The surface this nanobody came to cover on V-type ATP synthase subunit F from Fusobacterium nucleatum ran from the N-terminal segment across several beta strands to the neighboring loops and helices. Every structure and outcome described here was computed, and none was confirmed by experiment.

Target sequence: MKLMYKIAVIGDKDSVLAFKILGVDVFITLDAQEARKTIDRIAKENYGIIFVTEQLAKDIPETIKRYNSEIIPAVILIPSNKGSLNIGLTNIDKNVEKAIGSKIM

Starting nanobody: QVQLVETGGGLVQPGGSLRLSCTASGYTSNALFANWVRQAPGKGLEWLSGILVILGYTYYVDSVKGRFTISRDNAKNTLYLQMNSLQPDDTAVYFCARYERGSGTPWYRQYWGQGTQVTVSS

Predicted structure:
Amino acid sequence: MKLMYKIAVIGDKDSVLAFKILGVDVFITLDAQEARKTIDRIAKENYGIIFVTEQLAKDIPETIKRYNSEIIPAVILIPSNKGSLNIGLTNIDKNVEKAIGSKIM
Amino acid sequence: QVQLVETGGGLVQPGGSLRLSCTASGYTSNALFANWVRQAPGKGLEWLSGILVILGYTYYVDSVKGRFTISRDNAKNTLYLQMNSLQPDDTAVYFCARYERGSGTPWYRQYWGQGTQVTVSS
């Protein structure tokens, strides 16, 4: 039984890029075929969670369904929210910097 | 070492409500993601709801949207699941799980509780 996992997010740049500061592996793509291949590949690797933007997930329903019964990885849909995600991440970035200080630098 | 303990399960009639709690103890840090999973009798595990801890974003499977609400209390290191409008097919053992990040690495350790029984029956 594995005790250590990575976390991934897949989707458009504006929705997913800021997850990188949380130590999440970010896979930027708008292409359904590339998304299907990436998800199926990393599902066999050490990922416990794979976040997929809802907009991209609509283009790959069979891939999403393939993992509906899996706990590891948990494939979880997140909203595509270019404007509102940027606003929220700006506030979270300040909170993350405050919580961890400058030690990540 | 993190230990997770679920409480709040029990017997409830259809249409009723329960609030589950999951309290973390031991060496805890800021979890990235905390979630609820259930296992109905004779069935596999079903992911239900999660919260992205730092950002506060919540996620639900369609079958529980509008009936279940995930929340947390950082000061008490406790994750909650408020379950309303319960039906017999919500009968299951409910587990909490969380991912905690090691300092300076992309690796997360997954922790599971032992579960709490929820039974919805007349």

Numbering is sequential along each chain and follows no antibody scheme. Each variant was built on the running best, initially the starting nanobody, which had no reliably predicted placement on the target.

Y99S, in CDR3, appeared to leave the nanobody worse at binding in the model, though with some doubt. It traded a large aromatic ring for a small polar side chain. Neither version could be placed reliably, so contacts could not explain the result.

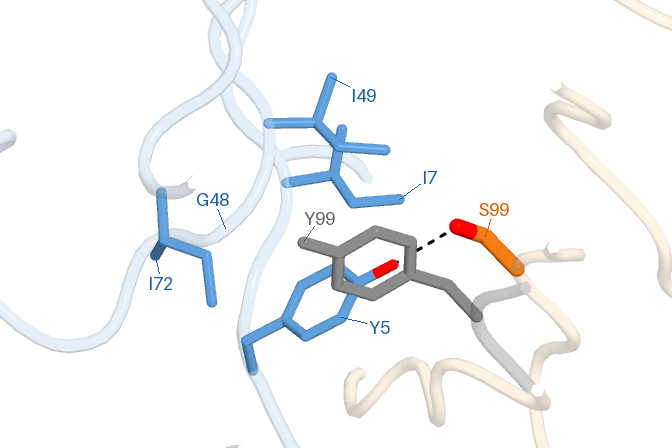
Y99S with target Tyr5, Ile7, Gly48, Ile49 and Ile72, showing the old side chain in gray, the new one in orange and target residues in blue. The close-ups each come from a single predicted structure, whose polar contacts are dashed; some don't hold up in repeat predictions, and the text doesn't count them.

I54V in CDR2 with P106S in CDR3 placed slightly above the running best in predicted binding. A defined complex now emerged, with binder Val54 against target Leu22 and binder Ser106 grazing target Tyr5, Lys6 and Gly23. Removing proline may have freed the loop, but neither change was tested alone. Both were carried forward.

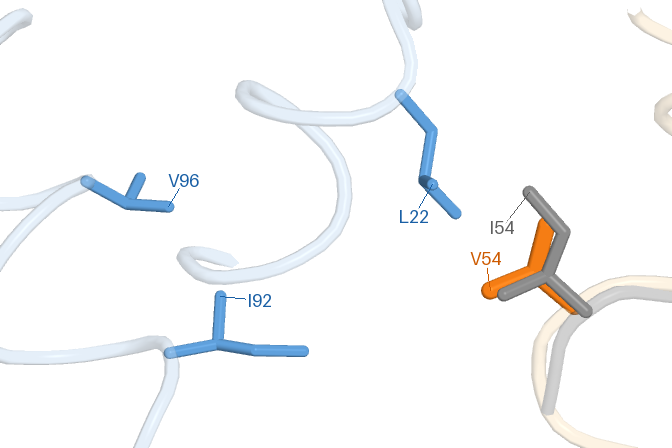
I54V with target Leu22, Ile92 and Val96.

For Y57I in CDR2 with R109L in CDR3, the prediction was unfavorable. Binder Tyr57 had rested on target Ser84 and hydrogen-bonded to its backbone, while binder Arg109 had lain against target Leu3 and Met4. An isoleucine side chain cannot make that bond, but the variant had no dependable placement and the cause remained open.

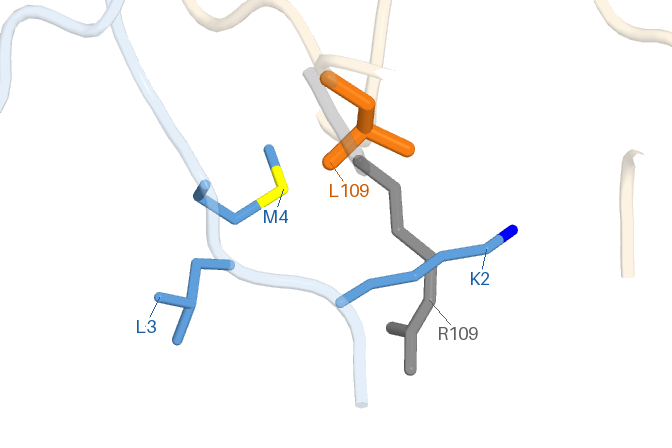
R109L with target Lys2, Leu3 and Met4.

With Y57M and W107M, predicted binding resembled that of the running best, and neither was kept. Binder Tyr57 had bonded to target Ser84, and Trp107 in CDR3 had covered target Met4, Tyr5, Lys6 and Asn46. Flexible methionine can sometimes stand in for a ring, but this complex was too uncertain to show whether it had.

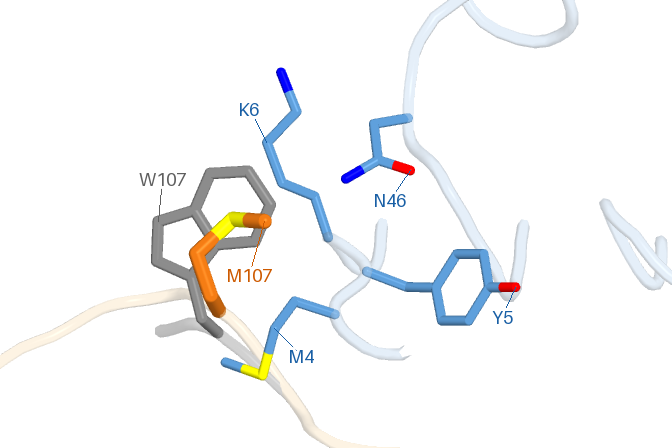
W107M with target Met4, Tyr5, Lys6 and Asn46.

The R101L variant was expected to bind worse. Arg101 in CDR3 had leaned on target Leu22 and Gly23, where a helix gives way to a loop, and with leucine no clear placement remained. Helix ends often expose backbone carbonyls, so arginine's reach and polar tip may have suited this spot.

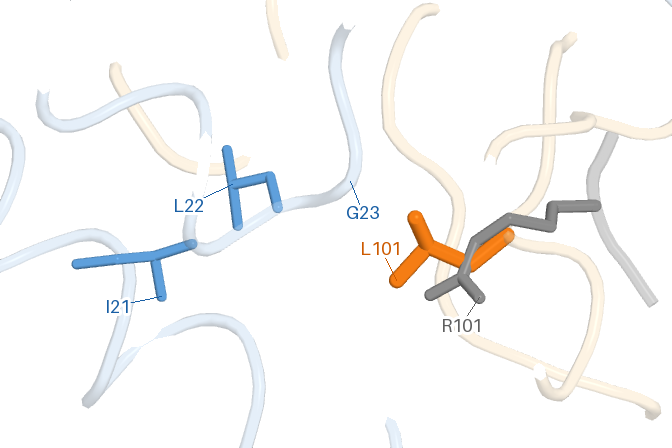
R101L with target Ile21, Leu22 and Gly23.

The Y57P and R109V variant, set against the running best, was a weaker binder in the model. It replaced the side chains that had met target Ser84, Leu3 and Met4, and its position became uncertain. Proline restricts the backbone and valine is much shorter than arginine, so either could have contributed.

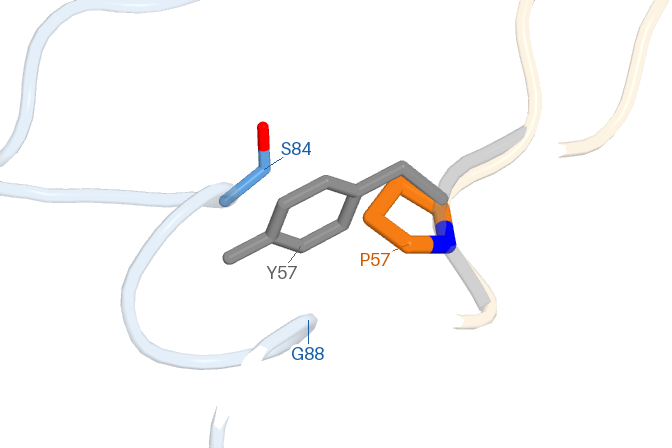
Y57P with target Ser84 and Gly88, the old binder overlaid on the new pose.

G102I appeared to leave the nanobody better at binding in the model. Gly102 in CDR3 had made no consistent contact, whereas isoleucine reached target Met4, plausibly burying nonpolar surface. The nanobody also shifted, and its Tyr99 gained a hydrogen bond to the backbone of target Gly48. Binder Tyr59, Arg101 and Arg109 lost their packing against target Leu77, Gly23 and Met4, respectively. G102I joined the running best.

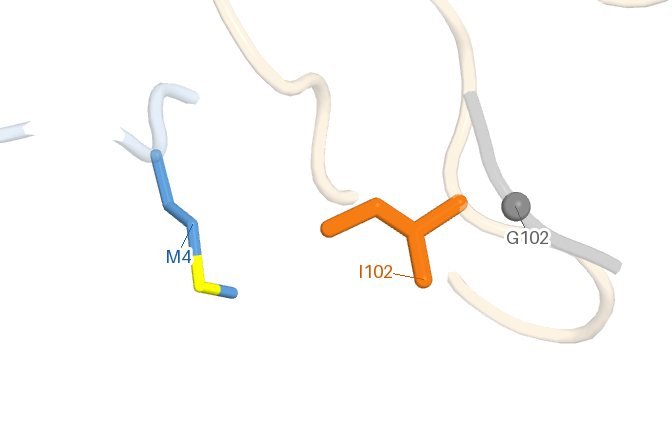
G102I with target Met4, the old binder overlaid on the new pose.

L55I with W107A fell far below the running best in predicted binding, with no trustworthy placement. Leu55 in CDR2 had only brushed target Leu22 and Leu85, while binder Trp107 had spread across target Met4, Tyr5, Lys6 and Asn46. Shrinking that ring to a methyl group seemed the likelier cause, although the pair could not establish it.

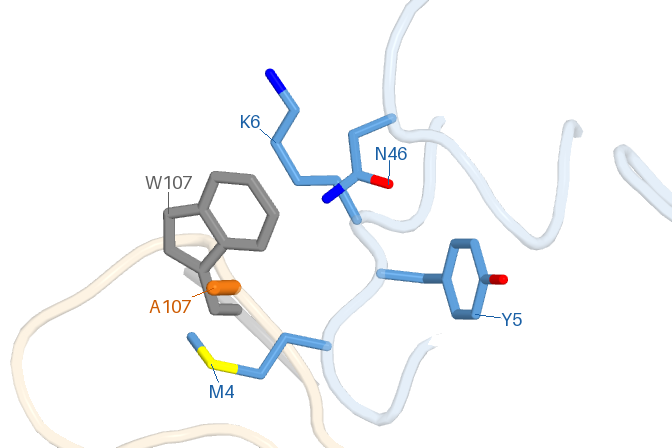
W107A with target Met4, Tyr5, Lys6 and Asn46.

For S106E with R109V, the computed effect was unfavorable. Binder Ser106 had skimmed the target, whereas glutamate brought a negative charge near target Asp25. Binder position 109 exchanged light contact with target Leu3 and Met4 for packing against Lys2. Repulsion may have contributed, and new contacts from binder Val54 and Tyr59 to target Leu22 and Leu77 did not rescue the pair.

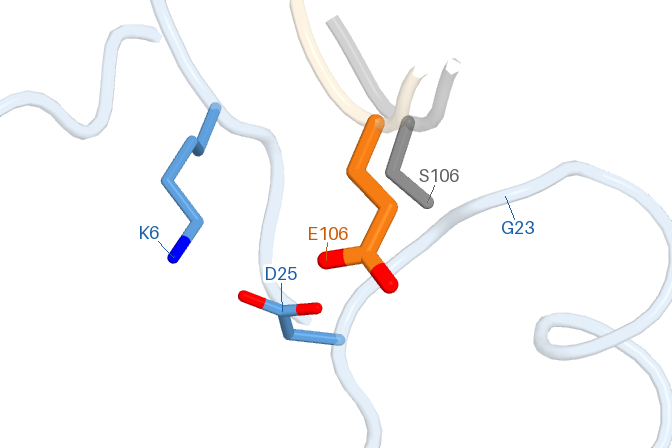
S106E with target Lys6, Gly23 and Asp25.

With Y108F and Q110I, both in CDR3, predicted binding surpassed that of the running best. These positions kept their backbone-to-backbone hydrogen bonds with target Tyr5 and Leu3, respectively. Binder Phe108 lost tyrosine's bond to the backbone of target Leu22, but stayed on target Ile7 and added Gly23. Binder Ile110 packed against target Leu3 as well as Tyr5, which glutamine had already touched.

Nonpolar side chains may have suited this strand-like pairing, though the nanobody also moved. Its Trp47, Leu52 and Tyr57 met target Ile71, Phe51 and Pro79, respectively, while its Tyr99 lost the bond to target Gly48. Both changes were carried forward, their separate contributions unknown.

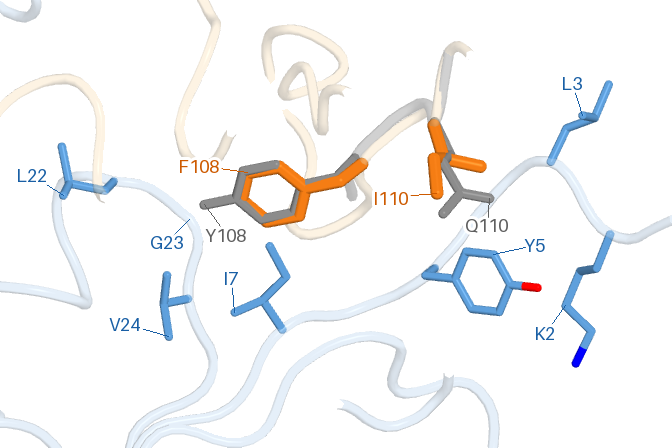
Y108F and Q110I with target Leu3, Tyr5, Ile7, Leu22 and Gly23, the old binder overlaid on the new pose.

The L55G and Y57I variant was expected to bind worse. Binder Leu55 had sat against Leu89 and Ile92 on a target helix, and glycine hardly reached Ile92. Binder position 57 moved from target Pro79 to Leu85. Contacts formed elsewhere, but binder Leu32 left target Ile7 and Leu22, and binder Phe33 left target Phe51, suggesting a poorer hydrophobic fit.

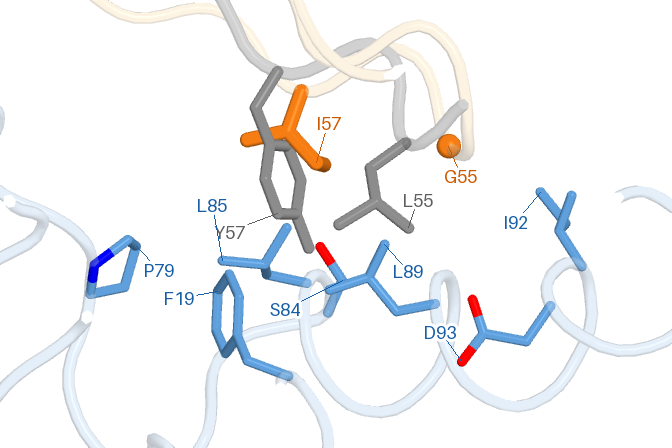
L55G and Y57I with target Pro79, Leu85, Leu89 and Ile92.

The S106D variant, set against the running best, was an equivalent binder in the model and was not kept. Where serine had made only glancing contact, aspartate packed against target Gly23 and formed a backbone hydrogen bond with target Lys6. It also put like charge near target Asp25, and contacts were exchanged elsewhere, so gains and costs may have cancelled.

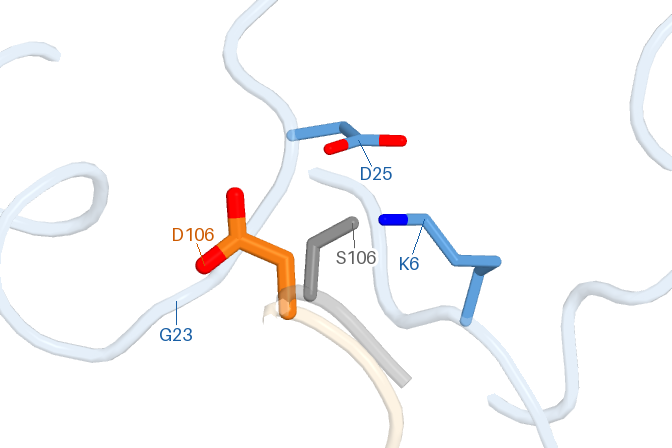
S106D with target Lys6, Gly23 and Asp25.

Y57V with R101T appeared to leave the nanobody worse at binding in the model. Binder Arg101 had hydrogen-bonded to the backbone of target Ile21 and lain along Leu22 and Gly23, whereas threonine found no lasting contact. Binder position 57 moved from target Pro79 to Ile87. The nanobody shifted, with CDR1 gaining backbone bonds near the target's C-terminus but losing packing on the strands. This agreed with R101L, although Y57V may have shared the cost.

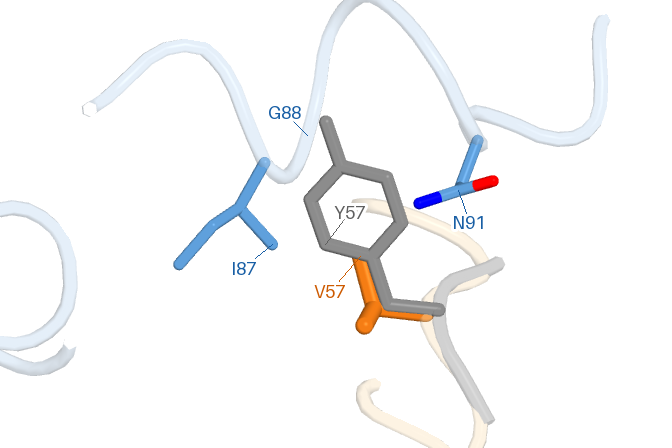
Y57V with target Ile87, Gly88 and Asn91, the old binder overlaid on the new pose.

W107L placed far below the running best in predicted binding. Tryptophan had packed against target Met4, Tyr5, Lys6 and Asn46, while leucine lost Met4 and only grazed the others. The nanobody moved, pulling its Trp47 off target Ile71 and its Leu52 off target Phe51. Hydrophobicity alone seemed insufficient here, and branched leucine may have lacked the reach of tryptophan or methionine.

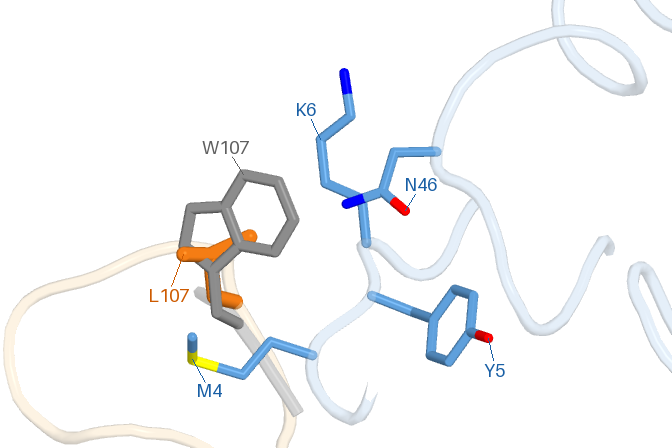
W107L with target Met4, Tyr5, Lys6 and Asn46.

For V54I with Y99I, the prediction was strongly unfavorable. Binder Val54 had touched target Ile92 and Val96, while isoleucine met target Leu22, Asn95, Val96 and Ala99 and added a backbone hydrogen bond with Asn95. Binder Ile99 kept tyrosine's contacts with target Tyr5 and Ile49 but lost Ile7 and Gly48, and binder Leu32 and Trp47 also lost packing. Losing the ring may have mattered, as Y99S had hinted, but extra bulk at position 54 could also have disturbed the fit.

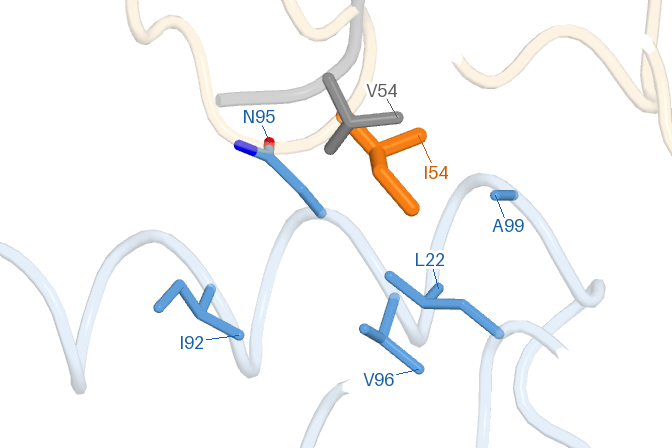
V54I with target Leu22, Ile92, Asn95, Val96 and Ala99.

The best design overall carried I54V, G102I, P106S, Y108F and Q110I. Its predicted binding was far better than that of the starting nanobody, and its interface was modelled with moderate confidence.

Final sequence: QVQLVETGGGLVQPGGSLRLSCTASGYTSNALFANWVRQAPGKGLEWLSGILVVLGYTYYVDSVKGRFTISRDNAKNTLYLQMNSLQPDDTAVYFCARYERISGTSWFRIYWGQGTQVTVSS

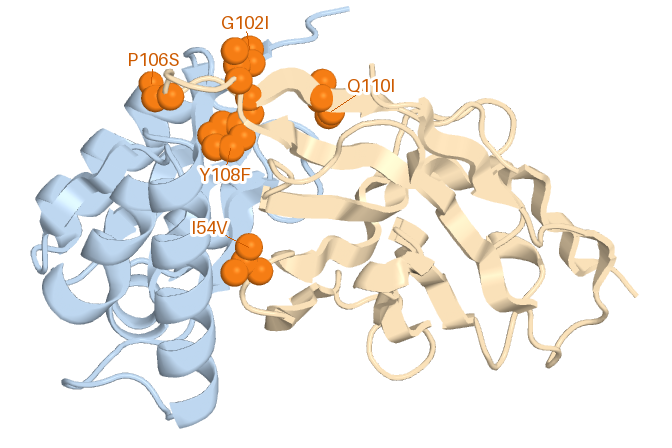
The whole final complex, with the target pale blue, the binder pale orange and side chains that differ from the start as orange spheres.

The predictions favored a largely hydrophobic interface, with CDR3 paired backbone to backbone along target Leu3 and Tyr5. The clearest single-change evidence supported binder Trp107 spanning target Met4 to Lys6 and Asn46, nonpolar binder Ile102 against target Met4, and long, hydrogen-bonding binder Arg101 at the target helix end around Ile21. Binder Phe108 and Ile110 were favored as a pair, as were Val54 and Ser106 more slightly, and an aromatic ring at position 99 was probably preferred.

Around that core, binder Val54 and Leu55 supplied aliphatic packing on the target helix bearing Ile92. Binder Leu32, Phe33, Leu52 and Tyr59, with framework Leu45 and Trp47, covered further nonpolar surface, though none was varied.

The predictions argued against leucine at binder positions 101 and 107. Acidic residues at position 106, near target Asp25, brought no evident benefit. Binder Leu55, Tyr57 and Arg109 were only replaced in paired changes, so their individual needs remained unresolved, but no variant that replaced them improved predicted binding.